Mutating a nanobody against a LuxR-type helix-turn-helix protein

The target is a protein from Actinomycetes with a LuxR-type helix-turn-helix domain, a fold that typically binds DNA. The site joins a loop and the start of a helix with a later helix-loop-helix stretch, mixing hydrophobic and acidic side chains with exposed backbone.

Target sequence: MAPGDGTIAPGVTRRLIAEFAAPGRARRRPDGPGPAVLDALTRREREVLGCLSEGLSNADIARRLEMAEATVKSHVSRLLGKLELRSRVQAAVLGNELGLRGP

Starting nanobody: QVQLVESGGGLVQAGASLRLSCAASGSLFGIKIISMGWYRQAPGKQRELVAAILNAVGTTNYADSVKGRFTISRDRAKNMVYLQMNSLKPEDTAVYYCNFVLLGELSASTSWGQGTQVTVSS

Predicted complex (target, then binder):
Amino acid sequence: MAPGDGTIAPGVTRRLIAEFAAPGRARRRPDGPGPAVLDALTRREREVLGCLSEGLSNADIARRLEMAEATVKSHVSRLLGKLELRSRVQAAVLGNELGLRGP
Amino acid sequence: QVQLVESGGGLVQAGASLRLSCAASGSLFGIKIISMGWYRQAPGKQRELVAAILNAVGTTNYADSVKGRFTISRDRAKNMVYLQMNSLKPEDTAVYYCNFVLLGELSASTSWGQGTQVTVSS
């Protein structure tokens, strides 16, 4: 915690961040399209990417999205290829930049 | 770091064509372009998708209002994205923004251009 004279109390800090992060609607895509990768993926592809950004295993994704684990594996493989990603780590890095979460 | 520069906007009459270009400036060493897109915002309206493309596979998505009239394309070697706009209508009047999604070794970022004005008079 920064000092009191150059330090802001934690509760005040959270309120200031919330105010500047602005009304939740200040997300990268709060009410509109973009960035381009999200608009070029299907809804299911975005959901899988969001789960990957949370670090979920294929088994966890299968449970979260209510699909067979083999189907999840297929979706992940196709998504990585479609985006020319070398690994799930790269998918997670991308998903985190985009602010994606699983459902 | 990476800055996007749009060009090709202007004032034209309905029925005309324009071609927008967007180039990435700055160093792209170690950076992969994942996707590119064009978005537009008319006065008093929210920004909307015009067209998007996945860089690797070339898959595209268009807003219904521009299908058949606009074509997005990219040049992977030059790191450029284009928007060919045919049969322009006054309703196409807006500021057009390009967008790139970039992936580095262990980082990702999104970039938006400053916008280029397209005005279509009736």

Numbering is sequential along each chain, not by an antibody scheme, and all mutations are in the binder. Nothing here is measured: structures and changes in binding alike are computed predictions. Each variant is built on and compared with the working design, the best so far.

1. What does L106I + T110E do in CDR3? Binder Leu106 grazes target Val89 and Val93, while binder Thr110 packs on target Pro35 and hydrogen-bonds through its backbone to target Glu97. Result: a large predicted loss. Glu110 keeps Pro35 and forms a salt bridge with target Arg29, but loses the backbone bond; Ile106 stays peripheral. A carboxylate may sit poorly against the proline ring.

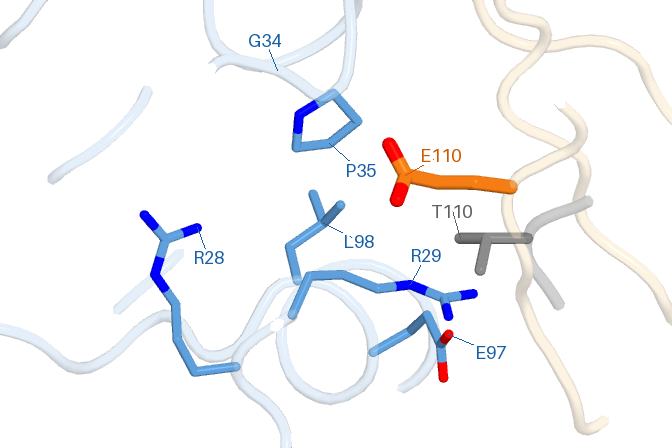
T110E near target Arg29, Pro35 and Glu97, with the old side chain gray, the new one orange and target residues blue. The close-ups each come from a single predicted structure, whose polar contacts are dashed; the text goes by what most predictions agree on, which may be fewer bonds.

2. How does I34F + V101W fare? Binder Ile34 (CDR1) rests on target Val37, and binder Val101 (CDR3) on target Pro35 and Val37. Result: the pair is predicted to weaken binding greatly. No reliable binding geometry emerges. Two aromatic rings around the same valine probably exceed the available space.

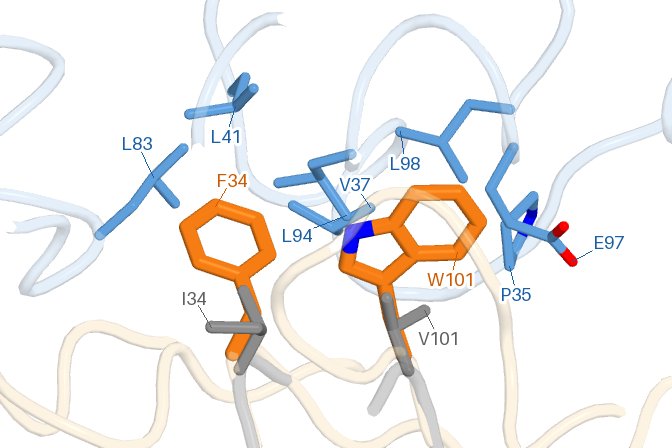
I34F + V101W, placed in the earlier pose, near target Pro35, Val37 and Leu94.

3. What follows from F29S + S35A in CDR1? Binder Phe29 has no lasting target contact; binder Ser35 packs on target Ala36 and Val37 and hydrogen-bonds to the latter's backbone. Result: a predicted gain, and this becomes the working design. Ala35 keeps the packing without the hydrogen bond, and Ser29 stays off the interface. Binder Ala52 gains target Ala40, while binder Tyr39 stops packing on target Ala36. A methyl group may suit this nonpolar spot, though either mutation could be responsible.

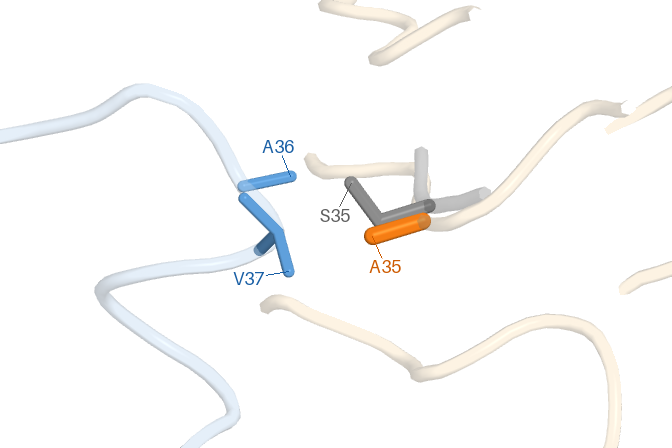
S35A beside target Ala36 and Val37.

4. What about A52D + L54F in CDR2? Binder Ala52 touches target Ala36, Asp39 and Ala40; binder Leu54 nestles among target Val37, Ala40, Leu41, Lys82 and Leu83. Result: the pair is expected to hurt binding. The binder shifts, Asp52 hydrogen-bonds to the target's Ala36 backbone, and Phe54 loses Leu41 and Lys82. Repulsion from Asp39 or the ring's bulk may drive the move.

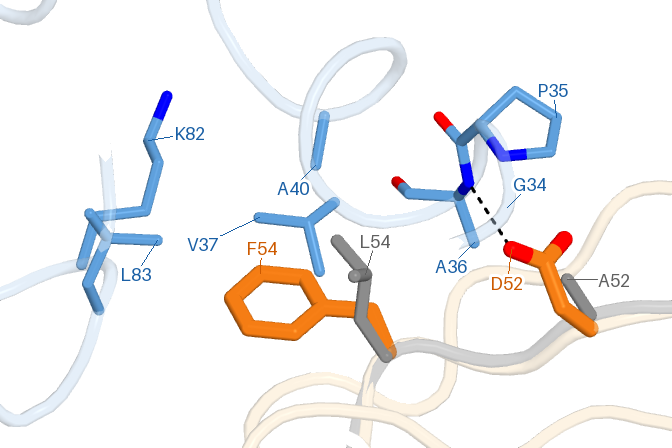
A52D + L54F near target Ala36, Ala40 and Leu83, with the earlier binder laid onto the variant's pose.

5. How does L103R + A108S affect CDR3? Binder Leu103 packs on target Gln90 and Val93, and binder Ala108 on target Val93, Leu94 and Glu97. Result: this is predicted to diminish binding sharply. In a shifted pose, Arg103 hydrogen-bonds to the target's Glu84 backbone but nears the like-charged Arg86, and Ser108 hydrogen-bonds to Glu97. These polar links apparently cannot replace nonpolar packing on the helix.

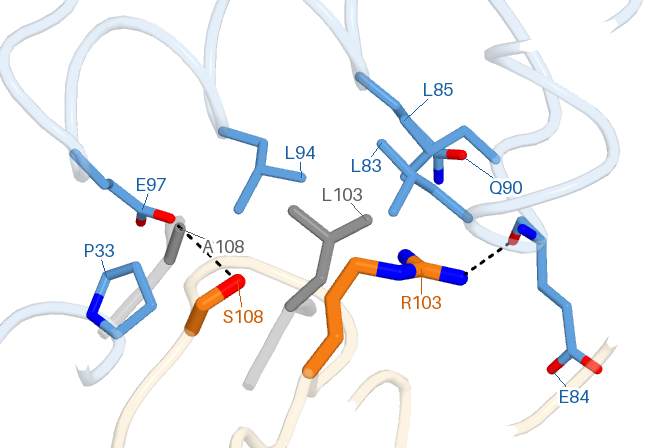
L103R + A108S near target Glu84, Leu94 and Glu97.

6. What comes of A52R + T110Y? Binder Ala52 lies against target Ala36, Asp39 and Ala40, and binder Thr110 against target Pro35. Result: a large predicted loss. The model cannot place the binder with confidence. Arginine could in principle pair with Asp39, but both positions probably lack room for long side chains.

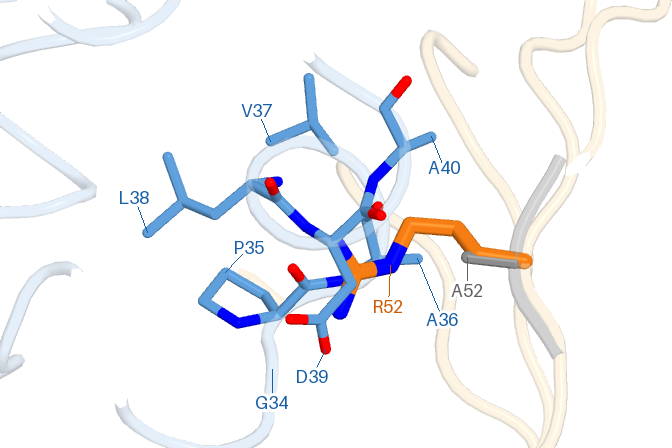
A52R, placed in the earlier pose, near target Ala36, Asp39 and Ala40.

7. Where does K32N + A56G lead? Binder Lys32 (CDR1) packs on target Glu84 and hydrogen-bonds to its backbone, close to the like-charged Arg86. Binder Ala56 (CDR2) also touches Glu84. Result: predicted binding is about unchanged, and the working design stays. Asn32 makes no lasting contact and Gly56 only brushes Glu84. These contacts may contribute little, or relief from Arg86 may offset their loss.

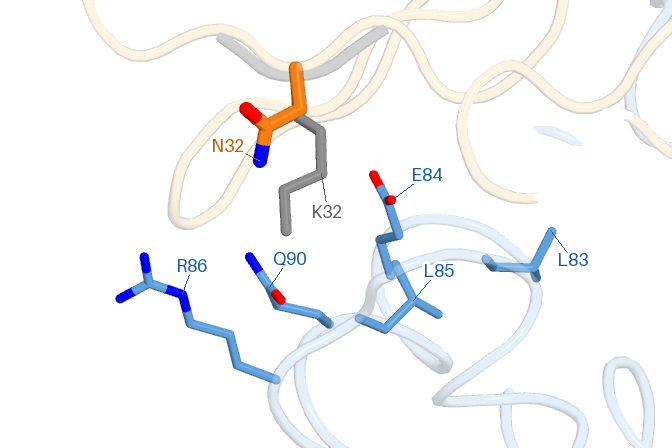
K32N near target Glu84 and Arg86.

8. What happens with L54F + S107N? Binder Leu54 fills the hollow around target Ala40, Leu41 and Leu83, while binder Ser107 (CDR3) skims target Val93. Result: the variant is predicted to weaken binding severely. No dependable pose is found. Phe54 also featured in variant 4, suggesting that the hollow fits leucine better, though Asn107 may add to the loss.

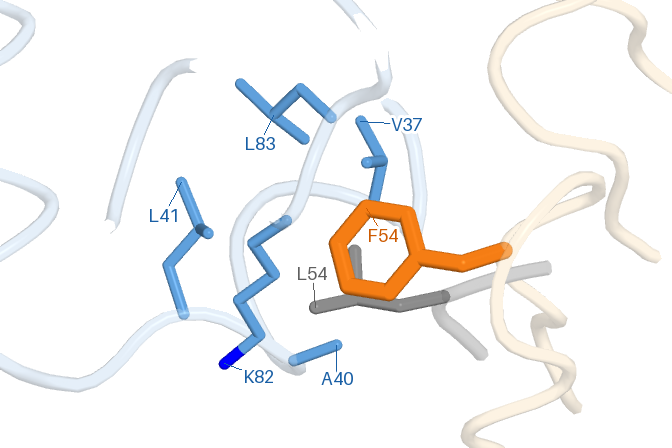
L54F near target Ala40, Leu41 and Leu83.

9. How does K32R + A56V compare? Binder Lys32 and Ala56 both touch target Glu84, the lysine bonding to its backbone. Result: a predicted loss. Arg32 adds a salt bridge to Glu84 and a hydrogen bond to target Gln90, and Val56 still packs on Glu84. However, binder Arg76 loses its own Glu84 salt bridge, and binder Ile34 trades target Val37 and Leu83 for Leu94. The new bridge may merely replace the old while disturbing nearby packing.

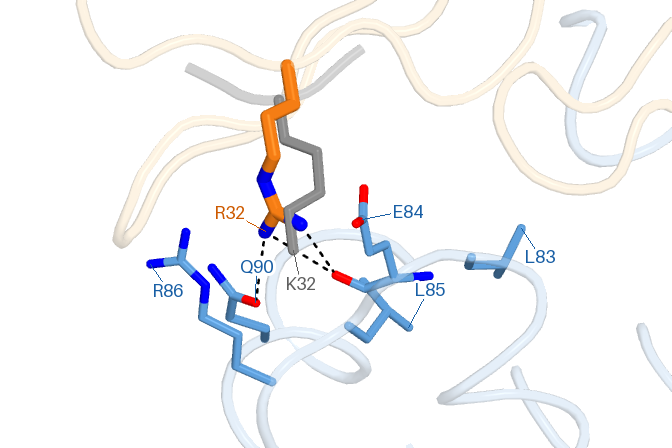
K32R near target Glu84, Arg86 and Gln90.

10. What does L102F + E105D bring to CDR3? Binder Leu102 has no persistent target contact, and binder Glu105 forms a salt bridge with target Arg86. Result: the pair is predicted to strengthen binding and joins F29S + S35A in the working design. Neither new residue holds a target contact, so the salt bridge is gone. Binder Leu103 gains target Leu94, while binder Ile34 and Ala108 lose target Leu83 and Val93, respectively. The contacts do not explain the gain; the loop may simply settle better.

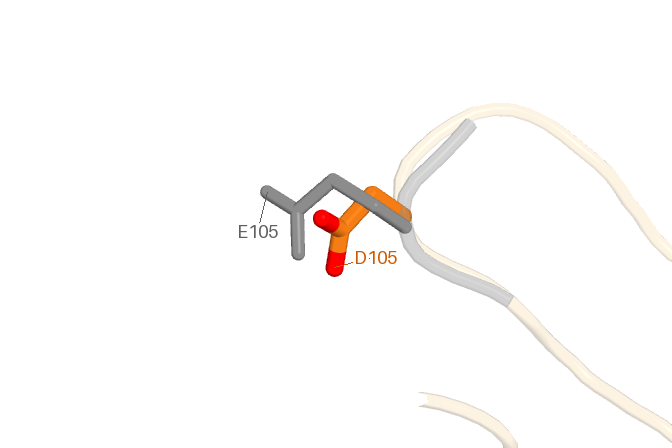
E105D, with the earlier binder laid onto the variant's pose and no target residue near enough to draw.

11. What is the effect of G37F + T59R? Binder Gly37 (CDR1) lightly touches target Ala36, and binder Thr59 (CDR2) skims target Ala40 and Lys82. Result: this is expected to hurt binding badly. The complex has no well-defined arrangement. A ring may not fit where glycine faces Ala36, and Arg59 could be repelled by Lys82.

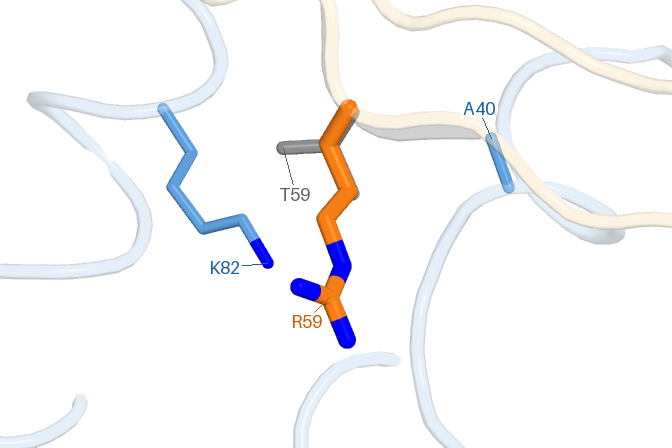
T59R, placed in the earlier pose, near target Ala40 and Lys82.

12. How does V101L + T110L play out? Binder Val101 packs on target Pro35, Ala36 and Val37, and binder Thr110 on Pro35. Result: a large predicted loss. The pose moves, and Leu101 leaves Pro35 and Ala36 while reaching target Leu38, Leu94 and Leu98. Leu110 adds Val37 and a backbone bond to target Glu97, but binder Ala35 loses Ala36. The longer side chains probably push the target segment out of its seat.

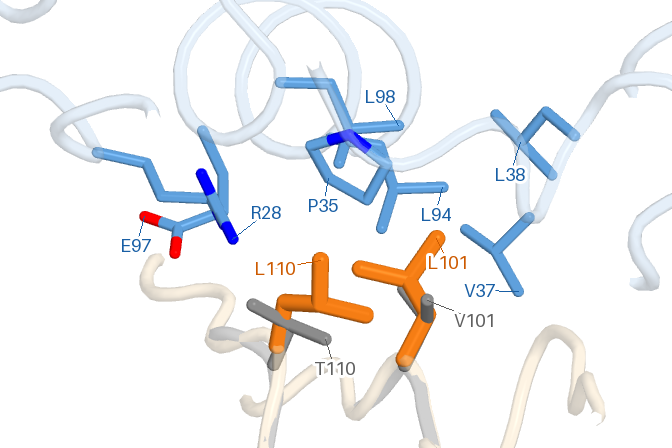
V101L + T110L near target Pro35, Val37 and Leu98, with the earlier binder laid onto the variant's pose.

13. What does L54I + S111N yield? Binder Leu54 contacts target Ala40, Leu41, Lys82 and Leu83; binder Ser111 (CDR3) has no regular partner. Result: the pair is predicted to diminish binding greatly. The binder shifts, Ile54 misses Leu41, and Asn111 remains unengaged. Leucine's shape, beyond its hydrophobicity, seems to matter, although an indirect effect of Asn111 is possible.

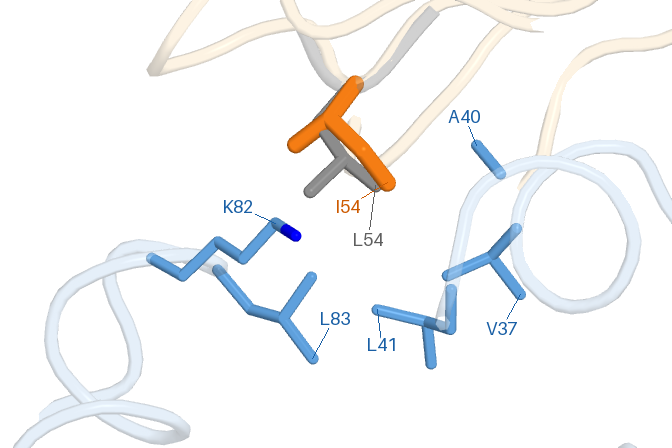
L54I near target Ala40, Leu41 and Leu83.

14. What about I34D + S111Y? Binder Ile34 packs on target Val37 and Leu94, while binder Ser111 makes no lasting contact. Result: a steep predicted loss. In a displaced pose, Asp34 loses that packing and lies near the like-charged target Glu84, which loses its salt bridge with binder Arg76. Tyr111 finds no partner. An acid likely suits neither the hydrophobic patch nor its acidic rim.

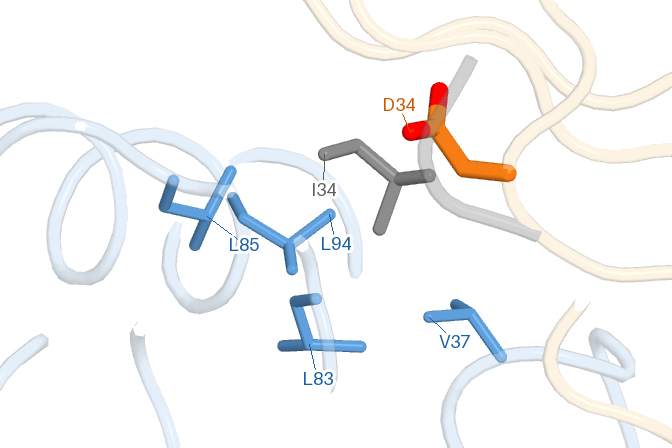
I34D near target Val37, Leu83 and Leu94.

15. How does I53Y + S107P fare? Binder Ile53 (CDR2) grazes target Ala40, and binder Ser107 grazes target Val93 and Glu97. Result: this is predicted to weaken binding substantially. Tyr53 stays marginal and Pro107 packs on Glu97, but the pose shifts, and binder Leu54 loses target Leu41 and Leu83. Either mutation may reshape its loop enough to unseat neighbouring residues.

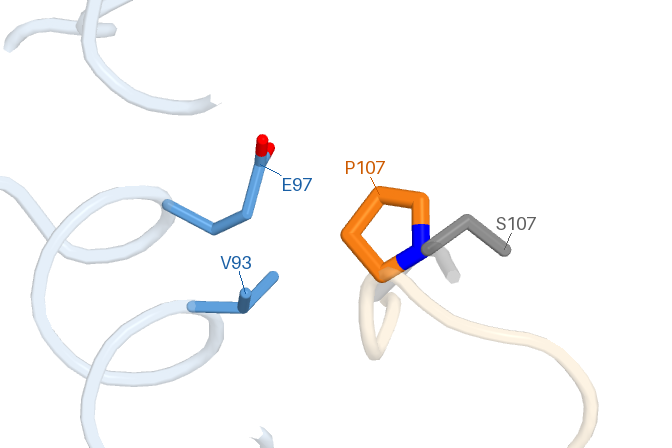
S107P beside target Val93 and Glu97.

16. What follows from N61H + S109V? Binder Asn61 (CDR2) hydrogen-bonds to the backbone of target Asp39; binder Ser109 (CDR3) has no steady partner. Result: the pair is expected to hurt binding considerably. His61 touches Asp39 without the hydrogen bond, and Val109 just brushes target Glu97. The asparagine's bond may be an anchor, though Val109 could also disturb CDR3.

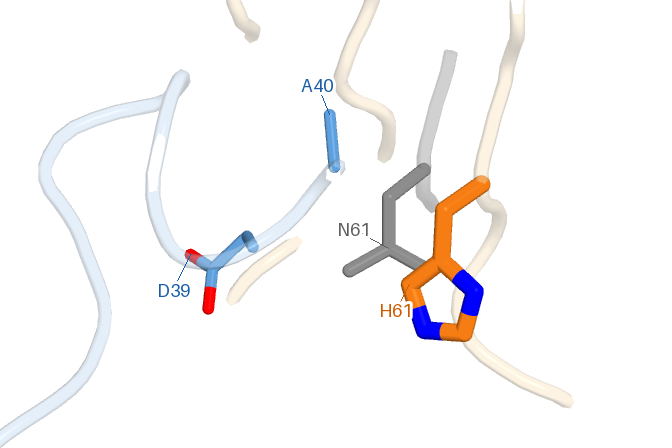
N61H beside target Asp39 and Ala40.

17. What happens with G37V + S109I? Binder Gly37 sits in slight contact with target Ala36, and binder Ser109 holds no target contact. Result: a large predicted loss. No trustworthy pose appears. Together with variant 11, this suggests little room at binder position 37, but position 109 also gains a branched side chain, as in variant 16.

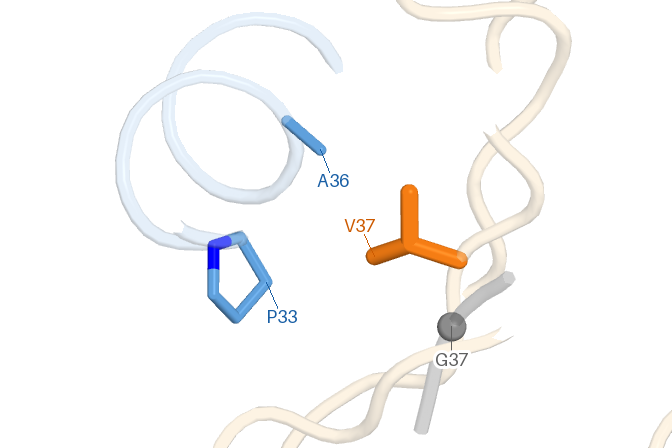
G37V near target Pro33 and Ala36.

18. Where does K32R + A108E lead? Binder Lys32 hydrogen-bonds to the backbone of target Glu84, and binder Ala108 packs on target Leu94 and Glu97. Result: this is predicted to diminish binding sharply. Arg32 keeps the bond. Glu108 reaches target Leu98 but sets its charge beside Glu97, and binder Leu103 loses target Val93. Repulsion is plausible, although Arg32 also accompanied a loss in variant 9.

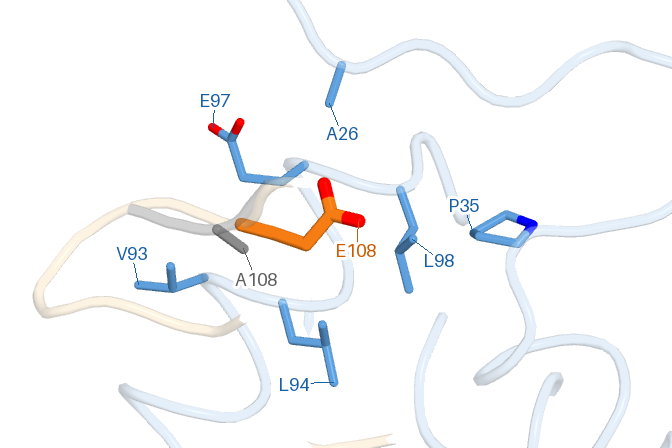
A108E near target Leu94, Glu97 and Leu98.

19. What comes of M36Y + A108H? Binder Met36 (CDR1) skims target Ala36, while binder Ala108 rests on target Leu94 and Glu97. Result: a large predicted loss. Neither new residue keeps a target contact. Histidine may be too big to lie against the helix, and Tyr36 could disturb the nanobody's core.

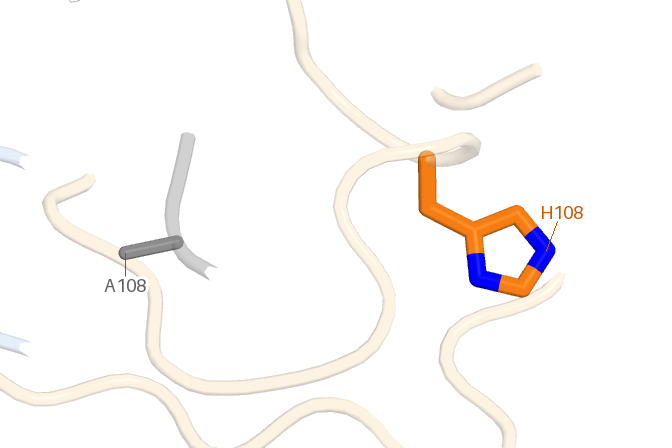
A108H, with the earlier binder laid onto the variant's pose and no target residue near enough to draw.

The best design overall is variant 10, carrying F29S + S35A + L102F + E105D. Its interface is modelled with confidence, and it shows a large predicted gain over the start.

Final sequence: QVQLVESGGGLVQAGASLRLSCAASGSLSGIKIIAMGWYRQAPGKQRELVAAILNAVGTTNYADSVKGRFTISRDRAKNMVYLQMNSLKPEDTAVYYCNFVFLGDLSASTSWGQGTQVTVSS

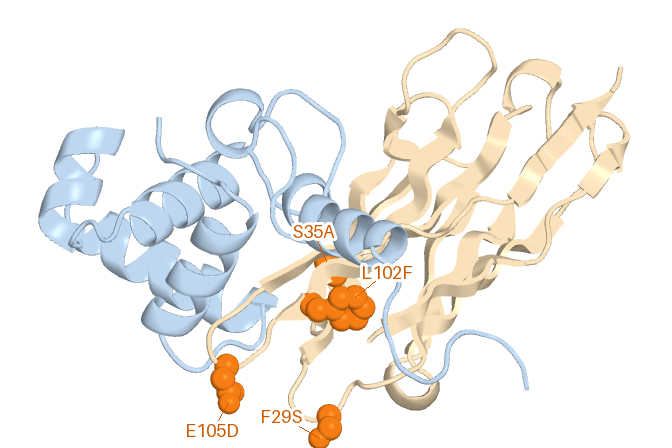
The final complex, with the target pale blue, the binder pale orange and side chains that differ from the start as orange spheres.

Because mutations came in pairs, preferences at single positions are inferences. The predictions favor a close, mostly nonpolar fit around target Pro35 to Ala40, with small binder residues at Ala35, Gly37 and Ala52 and compact branched ones at Ile34, Val101 and Thr110. They favor binder Leu54 in the hollow by target Leu41 and Leu83, and binder Leu103 and Ala108 along the target helix bearing Val93, Leu94 and Glu97.

The favored design also hydrogen-bonds to the target's backbone, through binder Tyr39 and Asn99 at Ala36 and binder Asn61 at Asp39, and pairs binder Arg76 with target Glu84. The contacts of binder Lys32 and the salt bridge to target Arg86 appear dispensable. The predictions argue against added bulk at the snug positions, charges on the hydrophobic patches, acids beside target Asp39, Glu84 or Glu97, and new polar links that come at the cost of existing packing.